An arginine sits in the loop that follows the last helix of this target, a polyketide cyclase from an unclassified Chloroflexota bacterium. Flanked by a glycine and a proline, it offers a binder both a positive charge and a long aliphatic stem. The binder here is a nanobody. All structures and binding effects described below come from computation, and none has been measured.

Target sequence: MAEIVKAIDIAVPVEVAFDFVTNPDNGLKFMPNFTKFQAVGPLNRGKGARVEAAGTMFGVQYKTTLEIVEFVPNRKFVSRSTEGVKSNSTWQFKPNPDGGTEVTFASDYTLPGSFLGRLMDKLVMEKEIEKNTIQTLVNLKKILEGRPNLRAVQ

Starting nanobody: QVQLVESGGGLVQAGASLRLSCAASGSTSRMVIYDMGWYRQAPGKQRELVAAIDLIRKKINYADSVKGRFTISRDRAKNMVYLQMNSLKPEDTAVYYCNFAIFLNGKNYESWGQGTQVTVSS

Modelled complex:
């Protein structure tokens, strides 16, 4: 069992960041490790919502179903994966005094033994997961802060 | 690359209504669309904002000259953006353009339609 925690400050209100991250249509826009990220079943959001995801790590394809097991609007949600890389991942959204948001991603995960384990050591795999996590948060920041205010009301 | 095609323009009398449509194609799951809008340009004037939907902040903005008369809307399923124009005035005469502000591959850019003429006679 391994763990990772990363945080980033994003200059938008918590409602904007939370809405963007929790919409499954946005997954492929900021998460580089997935090639498929699709809501399945009757719920798009909230506790019990599920996403089918697929990706590649070191040339090995994996598939998983992510399920939201906790959902607190504008504060936190928790997803769980039971296939491929088993994980319990927490997203937290904390308002900063300046009107921005601190977004924290934390995950407890287990690398599957068959996942290139015979050719790759654990530390190399953990470094790749760390790199992808940092890039996810950096992408999210670039997207949400990248919009010039084209329609400011004066 | 997103392509935009406007339709629904024409010649009408003052007080009439028109509905403009914008058909969008070529968007992908990795594109972020920040906003969708209508701009207009009358002869000899600069292009001006008419109405826009901010998809990130979930707000709609209107130019003061059209508030209460025009309504912007979208149909996600059909990839359409509309401008309902009521109580048209001669000063609304212009070419109307659809515009999307887009983020892809670390860059912001805009897509514009070719425009549709609206002419309002007295």
């Amino acid at each position: 069992m391994a763990e990772i925690v990363k945080a980033i400050d994003i200059a938008v209100p918590v409602e904007v960041a939370f809405d963007f991250v929790t919409n499954p249509d946005n997954g492929l826009k900021f998460m580089p490790n997935f090639t498929k990220f699709q809501a399945v079943g009757p719920l798009n959001r909230g506790k019990g919502a599920r996403v089918e995801a697929a990706g590649t790590m070191f040339g090995v394809q994996y598939k998983t179903t992510l399920e939201i097991v906790e959902f607190v609007p504008n504060r936190k949600f928790v997803s769980r994966s039971t296939e491929g890389v088993k994980s319990n991942s927490t997203w937290q959204f904390k308002p900063n005094p300046d009107g921005g948001t601190e977004v924290t991603f934390a995950s407890d995960y287990t690398l599957p033994g068959s996942f290139l384990g015979r050719l790759m050591d654990k530390l190399v795999m953990e470094k790749e997961i760390e790199k992808n996590t940092i890039q996810t948060l950096v992408n999210l920041k670039k997207i949400l802060e990248g919009r010039p205010n084209l329609r400011a009301v004066q | 690359q997103v392509q935009l095609v406007e339709s629904g323009g024409g010649l009408v009398q003052a007080g009439a209504s028109l509905r403009l449509s914008c058909a969008a194609s070529g968007s992908t799951s990795r594109m972020v669309i920040y906003d969708m809008g209508w701009y207009r340009q009358a002869p000899g004037k600069q292009r001006e904002l008419v109405a826009a939907i901010d998809l990130i902040r979930k707000k709609i903005n209107y130019a003061d000259s059209v508030k209460g008369r025009f309504t912007i809307s979208r149909d996600r399923a059909k990839n359409m953006v509309y401008l309902q124009m009521n109580s048209l005035k001669p000063e609304d005469t212009a070419v109307y353009y659809c515009n999307f502000a887009i983020f892809l591959n670390g860059k912001n850019y805009e897509s514009w339609g070719q425009g549709t003429q609206v002419t309002v006679s007295s």

Residues are numbered sequentially along each chain, not by an antibody scheme. The arginine is target R147, and it begins in a salt bridge with nanobody D35. Replacements always refer to the nanobody. Each variant is built on and compared with the incumbent, the best design so far.

## Variant 1: positions 32, 35 and 57

V32I+D35G+R57M makes predicted binding much weaker. In the incumbent, V32 of CDR1 rests on target K29 and I143, D35 pairs with target R147, and R57 of CDR2 only grazes the surface. The variant has no reliable pose, so the lost salt bridge cannot be separated from the other changes.

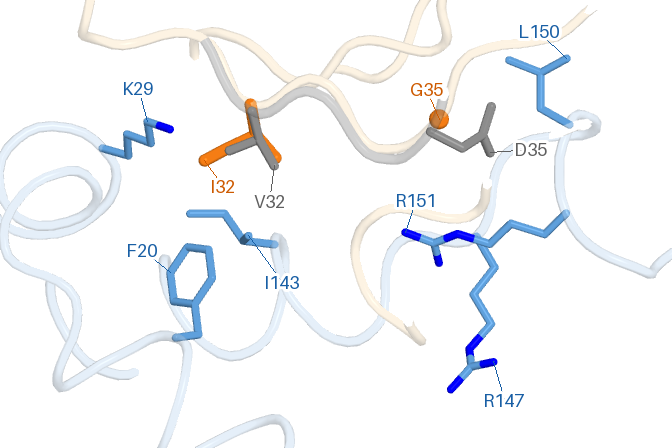
V32I and D35G near target K29, I143 and R147, with old side chains gray, new ones orange and target residues blue. Only one of the repeated predictions is pictured each time, with dashes for its possible hydrogen bonds; the text counts only contacts that most of the models share.

## Variant 2: positions 34 and 103

Y34G+F103L is strongly disfavored by the calculation. Y34 lies against target I143, G146 and R147 and hydrogen-bonds to the I143 backbone, while F103 of CDR3 covers target K142 and I143. Removing both rings probably strips too much packing from the helix end, and no convincing complex emerges.

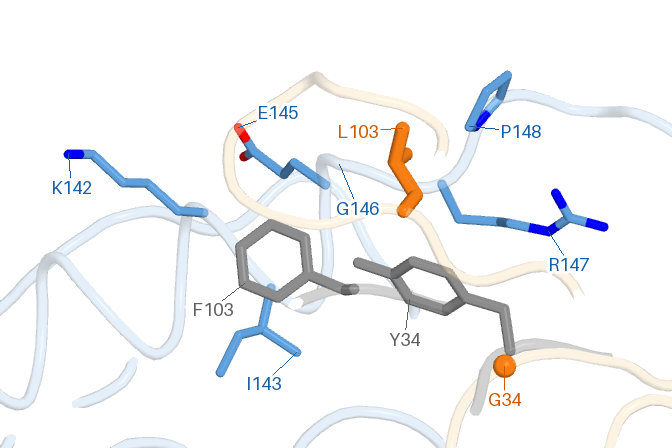
Y34G and F103L, laid onto the earlier pose, near target K142, I143, G146 and R147.

## Variant 3: positions 30 and 52

R30E+A52W is predicted to be very harmful. R30 hydrogen-bonds to the backbone of target L28 and F34, and glutamate cannot act as a donor in its place. A52 has no steady target contact, but tryptophan might crowd the nanobody itself. With the pose uncertain, both explanations remain open.

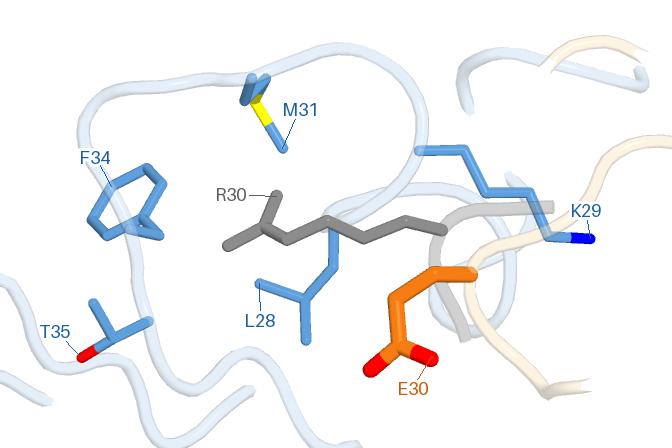
R30E beside target L28, K29 and F34.

## Variant 4: positions 103, 108 and 110

With F103L+N108W+E110P, predicted binding is far weaker. L103 only brushes target I143, where phenylalanine covered both it and K142. W108 trades a hydrogen bond to the target G146 backbone for contact along G146, R147 and P148, and position 110 stays peripheral. The new packing apparently fails to offset the losses.

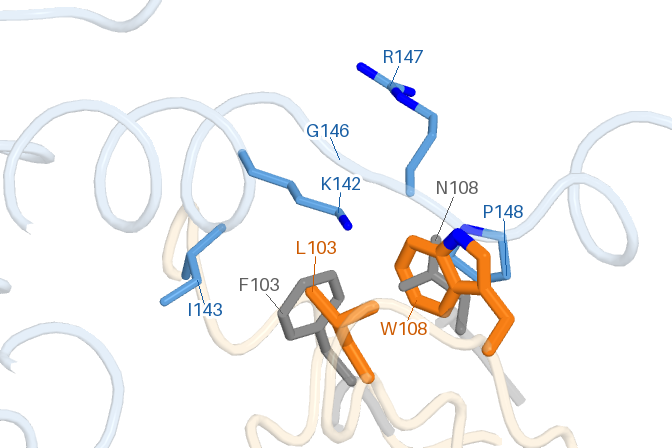
N108W and F103L with target K142, I143, G146, R147 and P148.

## Variant 5: positions 34 and 101

The calculation disfavors Y34F+A101Q. Lacking the hydroxyl, F34 loses the hydrogen bond to target I143 and keeps only its contact with G146. Q101 reaches target L150, and elsewhere R57 bonds to the target L144 backbone and F103 meets target N139. The looser fit at 34 may outweigh these gains.

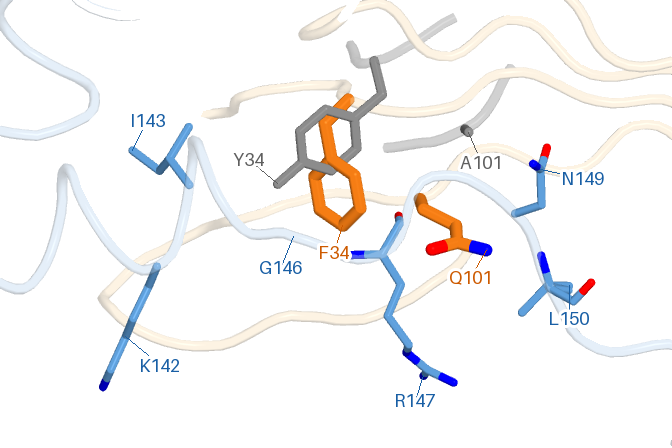
Y34F and A101Q near target I143, G146, R147 and L150.

## Variant 6: positions 34 and 35

Y34L+D35N gives stronger predicted binding and becomes the incumbent. L34 keeps a hydrophobic contact with target I143, and N35 gives up the salt bridge to lie against target P148. Nanobody I56 and R57 now engage target L144, and F103 extends to target N139. Neither the tyrosine's hydrogen bond nor the ion pair seems indispensable.

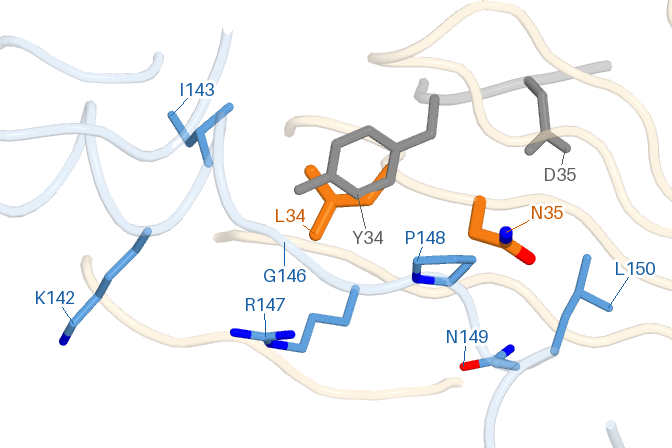
Y34L and D35N with target I143, R147 and P148.

## Variant 7: positions 30, 104 and 108

R30S+L104I+N108Y is predicted to do substantial harm. Serine appears too short to keep R30's backbone bonds to target L28 and F34, and the pose shifts. Y108 adds packing on target K142 and G146 and a bond to the K142 backbone, while position 104 still makes no steady contact. Local gains need not improve the whole.

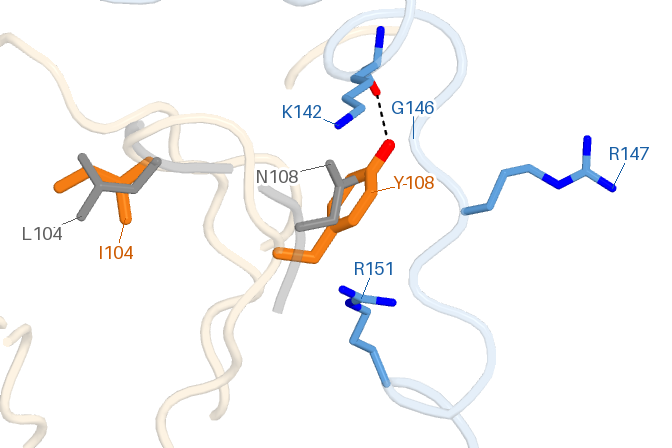
N108Y and L104I near target K142, G146 and R147.

## Variant 8: positions 57 and 103

Predicted binding weakens sharply with R57D+F103L. R57 donates a hydrogen bond to the target L144 backbone at the end of the helix, where exposed carbonyls should suit a cation better than aspartate. F103's ring over target N139, K142 and I143 goes too, and no dependable pose remains.

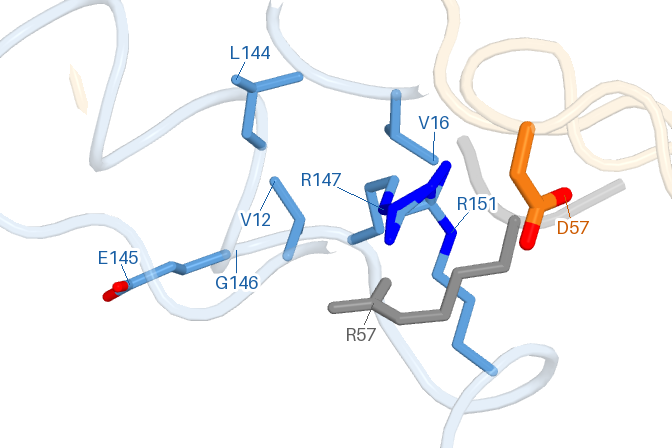
R57D beside target L144, E145, G146 and R147.

## Variant 9: positions 30, 32 and 35

R30K+V32M+N35D is favored by the calculation, and all three replacements are carried forward. M32 keeps valine's contacts with target K29 and I143 and also reaches F20, plausibly because it is longer and flexible. D35 restores the salt bridge to target R147 and touches L150. Nanobody N99 and A101 also engage that arginine, and the nanobody M31 backbone bonds to target K29. K30 loses arginine's backbone bonds, so these are evidently dispensable here.

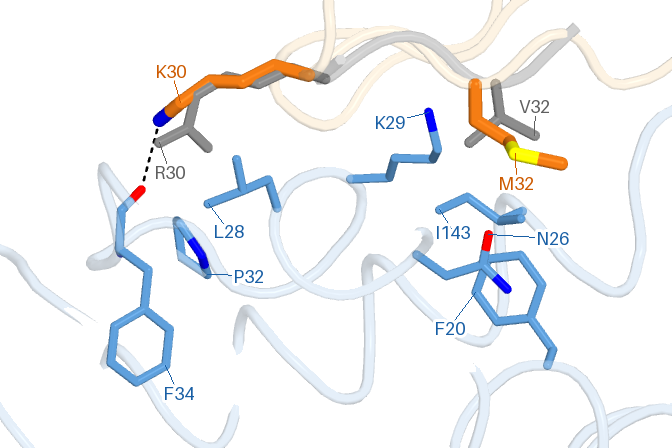
R30K and V32M with target F20, L28, K29, F34 and I143.

## Variant 10: positions 29, 53 and 103

S29F+I53R+F103V leaves predicted binding much weaker. S29 bonds to target K29 through its backbone, and I53 has no steady target contact. Valine is probably too small to span target N139, K142 and I143 as F103 does, though the model cannot place this variant well enough to tell.

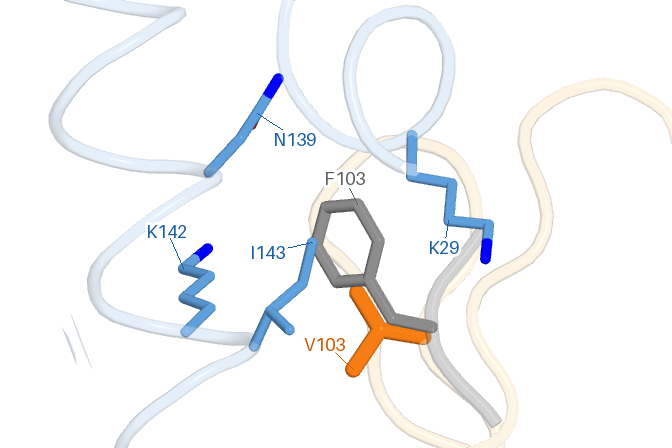
F103V facing target N139, K142 and I143.

## Variant 11: positions 32 and 35

The calculation strongly disfavors M32V+D35E. V32 no longer reaches target F20, and the backbone bond from nanobody M31 to target K29 disappears. E35 keeps the negative charge yet hardly meets target R147, which nanobody E110 now touches. Matching charge does not guarantee a salt bridge when the side chain's length changes.

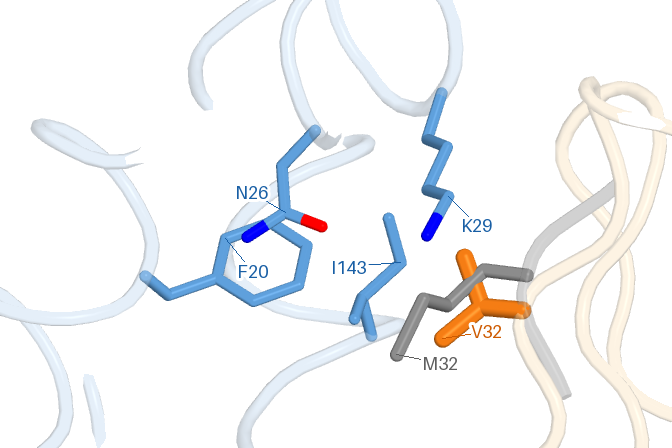
M32V near target F20, K29 and I143.

## Variant 12: positions 54 and 103

D54Y+F103N is predicted to be highly harmful. D54 of CDR2 only skims target L150 and R151, so tyrosine adds bulk at the margin. Asparagine puts a small polar group where F103 covers the target helix. That is a likely cost, but the variant yields no trustworthy pose.

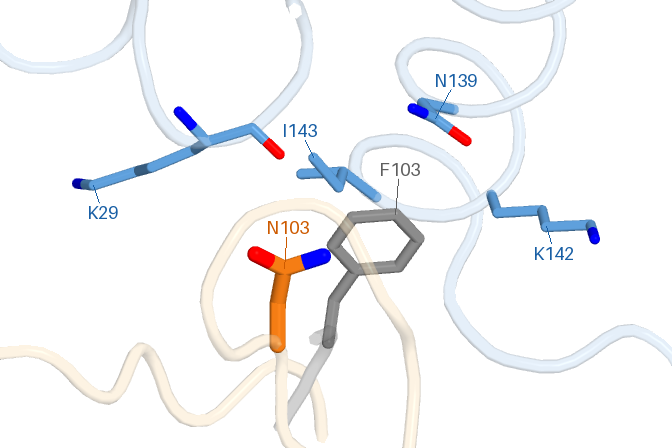
F103N facing target N139, K142 and I143.

## Variant 13: positions 53 and 106

Under I53E+G106V, predicted binding is far weaker. Position 53 stays clear of the target, while V106 retains glycine's backbone bond to target K142 and adds contact with Q135. The contacts do not explain the result. A charge in the nanobody's core or strain in CDR3 might.

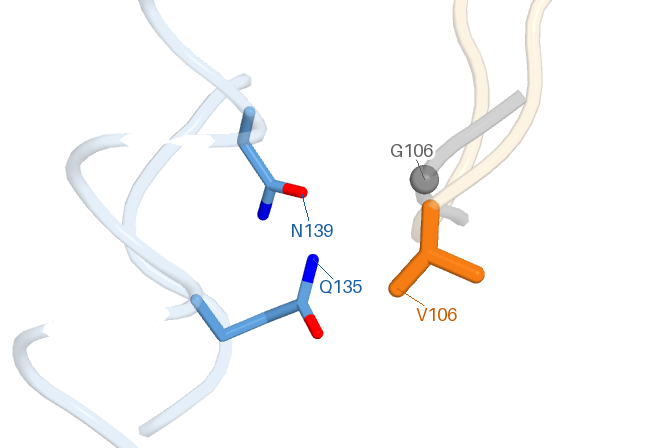
G106V near target Q135 and N139.

## Variant 14: positions 32 and 35

M32R+D35F is heavily disfavored by the calculation. The nanobody adopts a different pose, with R32 pairing with target E102 close to the like charge of K94, and F35 against target E3. The former contacts with target F20, I143 and R147 are gone, suggesting that the original site cannot accommodate this pair.

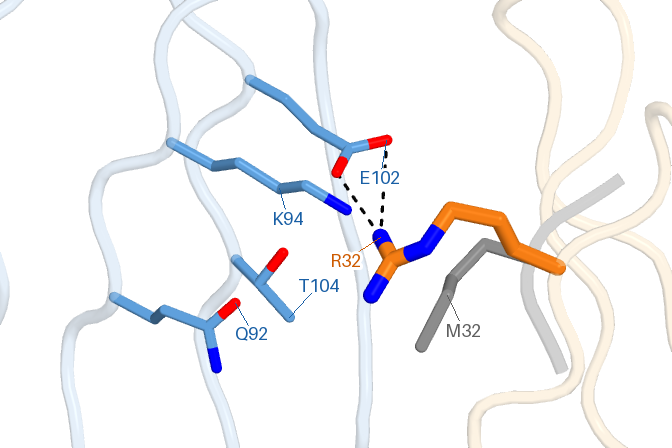
M32R, with the old binder laid onto the new pose, near target K94 and E102.

## Variant 15: positions 35 and 61

D35A+N61D is predicted to be helpful and takes over as incumbent. A35 lies against target R147 without a salt bridge, and the arginine exchanges its hydrogen bond with nanobody N99 for one with framework Y39. In CDR2, D61 forms a new salt bridge to target R151, which the nanobody Y62 backbone also engages. L34 gains contact with target G146. Either replacement could be responsible.

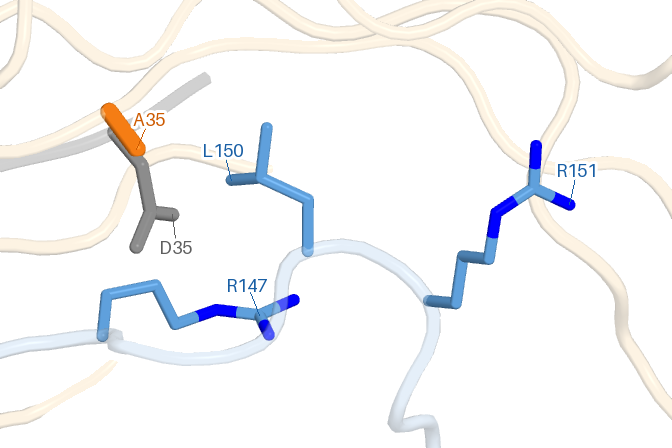
D35A with target R147, L150 and R151.

## Variant 16: positions 34 and 61

L34Y+D61N makes predicted binding stronger, and both reversions enter the incumbent. Y34 lies along target G146 and R147, leaving leucine's contact with I143. N61 loses the salt bridge but meets target L150, as does framework L49. A35 settles against target P148, and Y39 moves its hydrogen bond to the target N149 backbone. The backbone bonds from nanobody S29 and M31 to target K29 vanish, so a closer fit to the target's C-terminal loop may be what compensates.

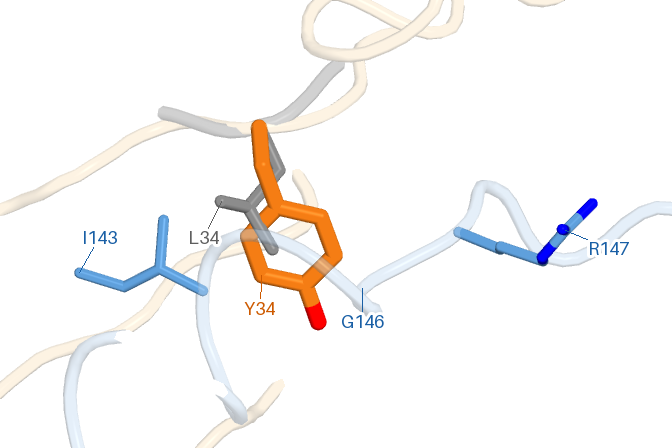
L34Y beside target I143, G146 and R147.

## Variant 17: positions 29 and 103

S29F+F103Q weakens predicted binding greatly. F29 finds target T35, nanobody K30 bonds to the target P32 backbone, and I56 reaches target F20. However, Q103 keeps only target I143 of the ring's partners, and nanobody N108 loses its bond to the target K142 backbone. The loosened CDR3 probably costs more than the additions return.

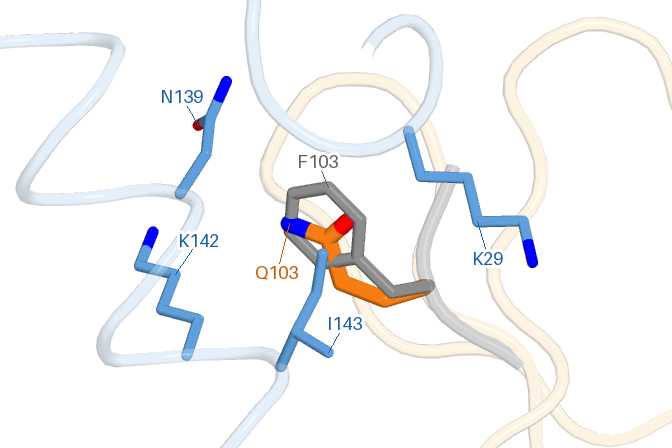
F103Q facing target N139, K142 and I143.

## Variant 18: positions 32 and 34

M32V+Y34R is predicted to be very harmful. V32 retains methionine's partners, including target F20. R34 leaves target G146 and R147 to bond with the I143 and E145 backbones, and nanobody K58 pairs with target D19. These contacts offer no clear explanation, although another positive charge near target R147 could be costly.

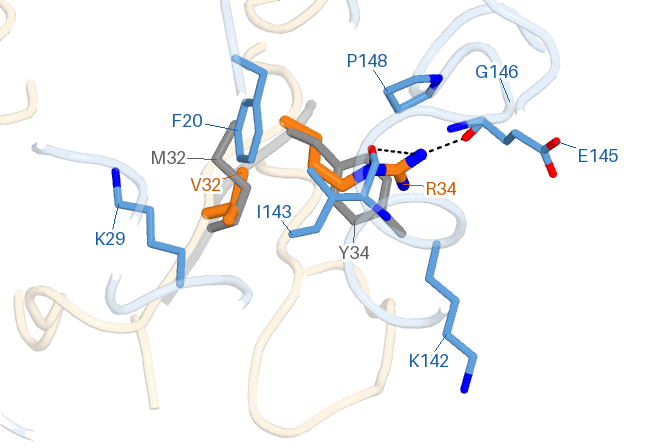
Y34R and M32V with target F20, I143, E145, G146 and P148.

## The resulting design

The best design overall is variant 16: QVQLVESGGGLVQAGASLRLSCAASGSTSKMMIYAMGWYRQAPGKQRELVAAIDLIRKKINYADSVKGRFTISRDRAKNMVYLQMNSLKPEDTAVYYCNFAIFLNGKNYESWGQGTQVTVSS

It differs from the start by R30K+V32M+D35A, all in CDR1. Its predicted binding is much stronger than the starting nanobody's, and its interface is modelled with confidence.

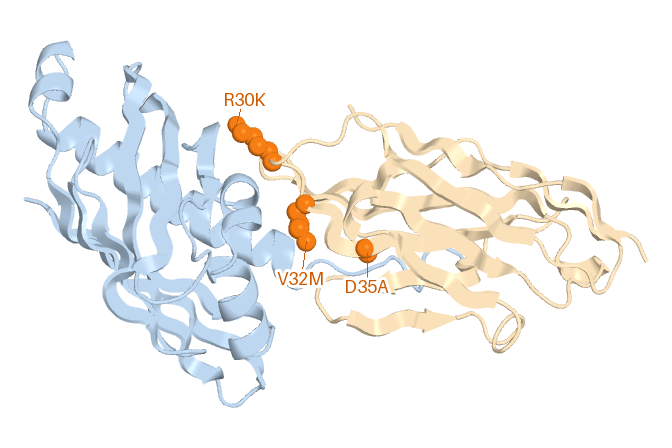
The final complex, with the target pale blue, the nanobody pale orange and side chains that differ from the start as orange spheres.

## What this target wants

The predictions favor hydrophobic cover around target I143: a flexible methionine at nanobody position 32, reaching target F20 and K29, and phenylalanine at 103, spanning target N139, K142 and I143. Every variant that replaces either residue fares much worse, though always alongside other replacements.

Along the target loop from G146 to L150, they favor close packing, with tyrosine or leucine at nanobody position 34 and a compact residue at 35. Alanine, asparagine and aspartate each appear there in an improved design, so a salt bridge to target R147 seems optional. Nanobody L49 and N61 add contact with target L150, D54 with P148, and I56 with L144. Hydrogen bonds complete the modelled interface: R57 to the backbone of target L144 and G146, Y39 to that of N149, and G106 and N108 to K142.

The calculation disfavors variants with glycine, glutamate or phenylalanine at 35, glycine, phenylalanine or arginine at 34, or no arginine at 57. The same holds for those that lose the long basic side chain at 30, or put a charge at 53 or bulk at 52, even though these last two positions make no steady contact with the target.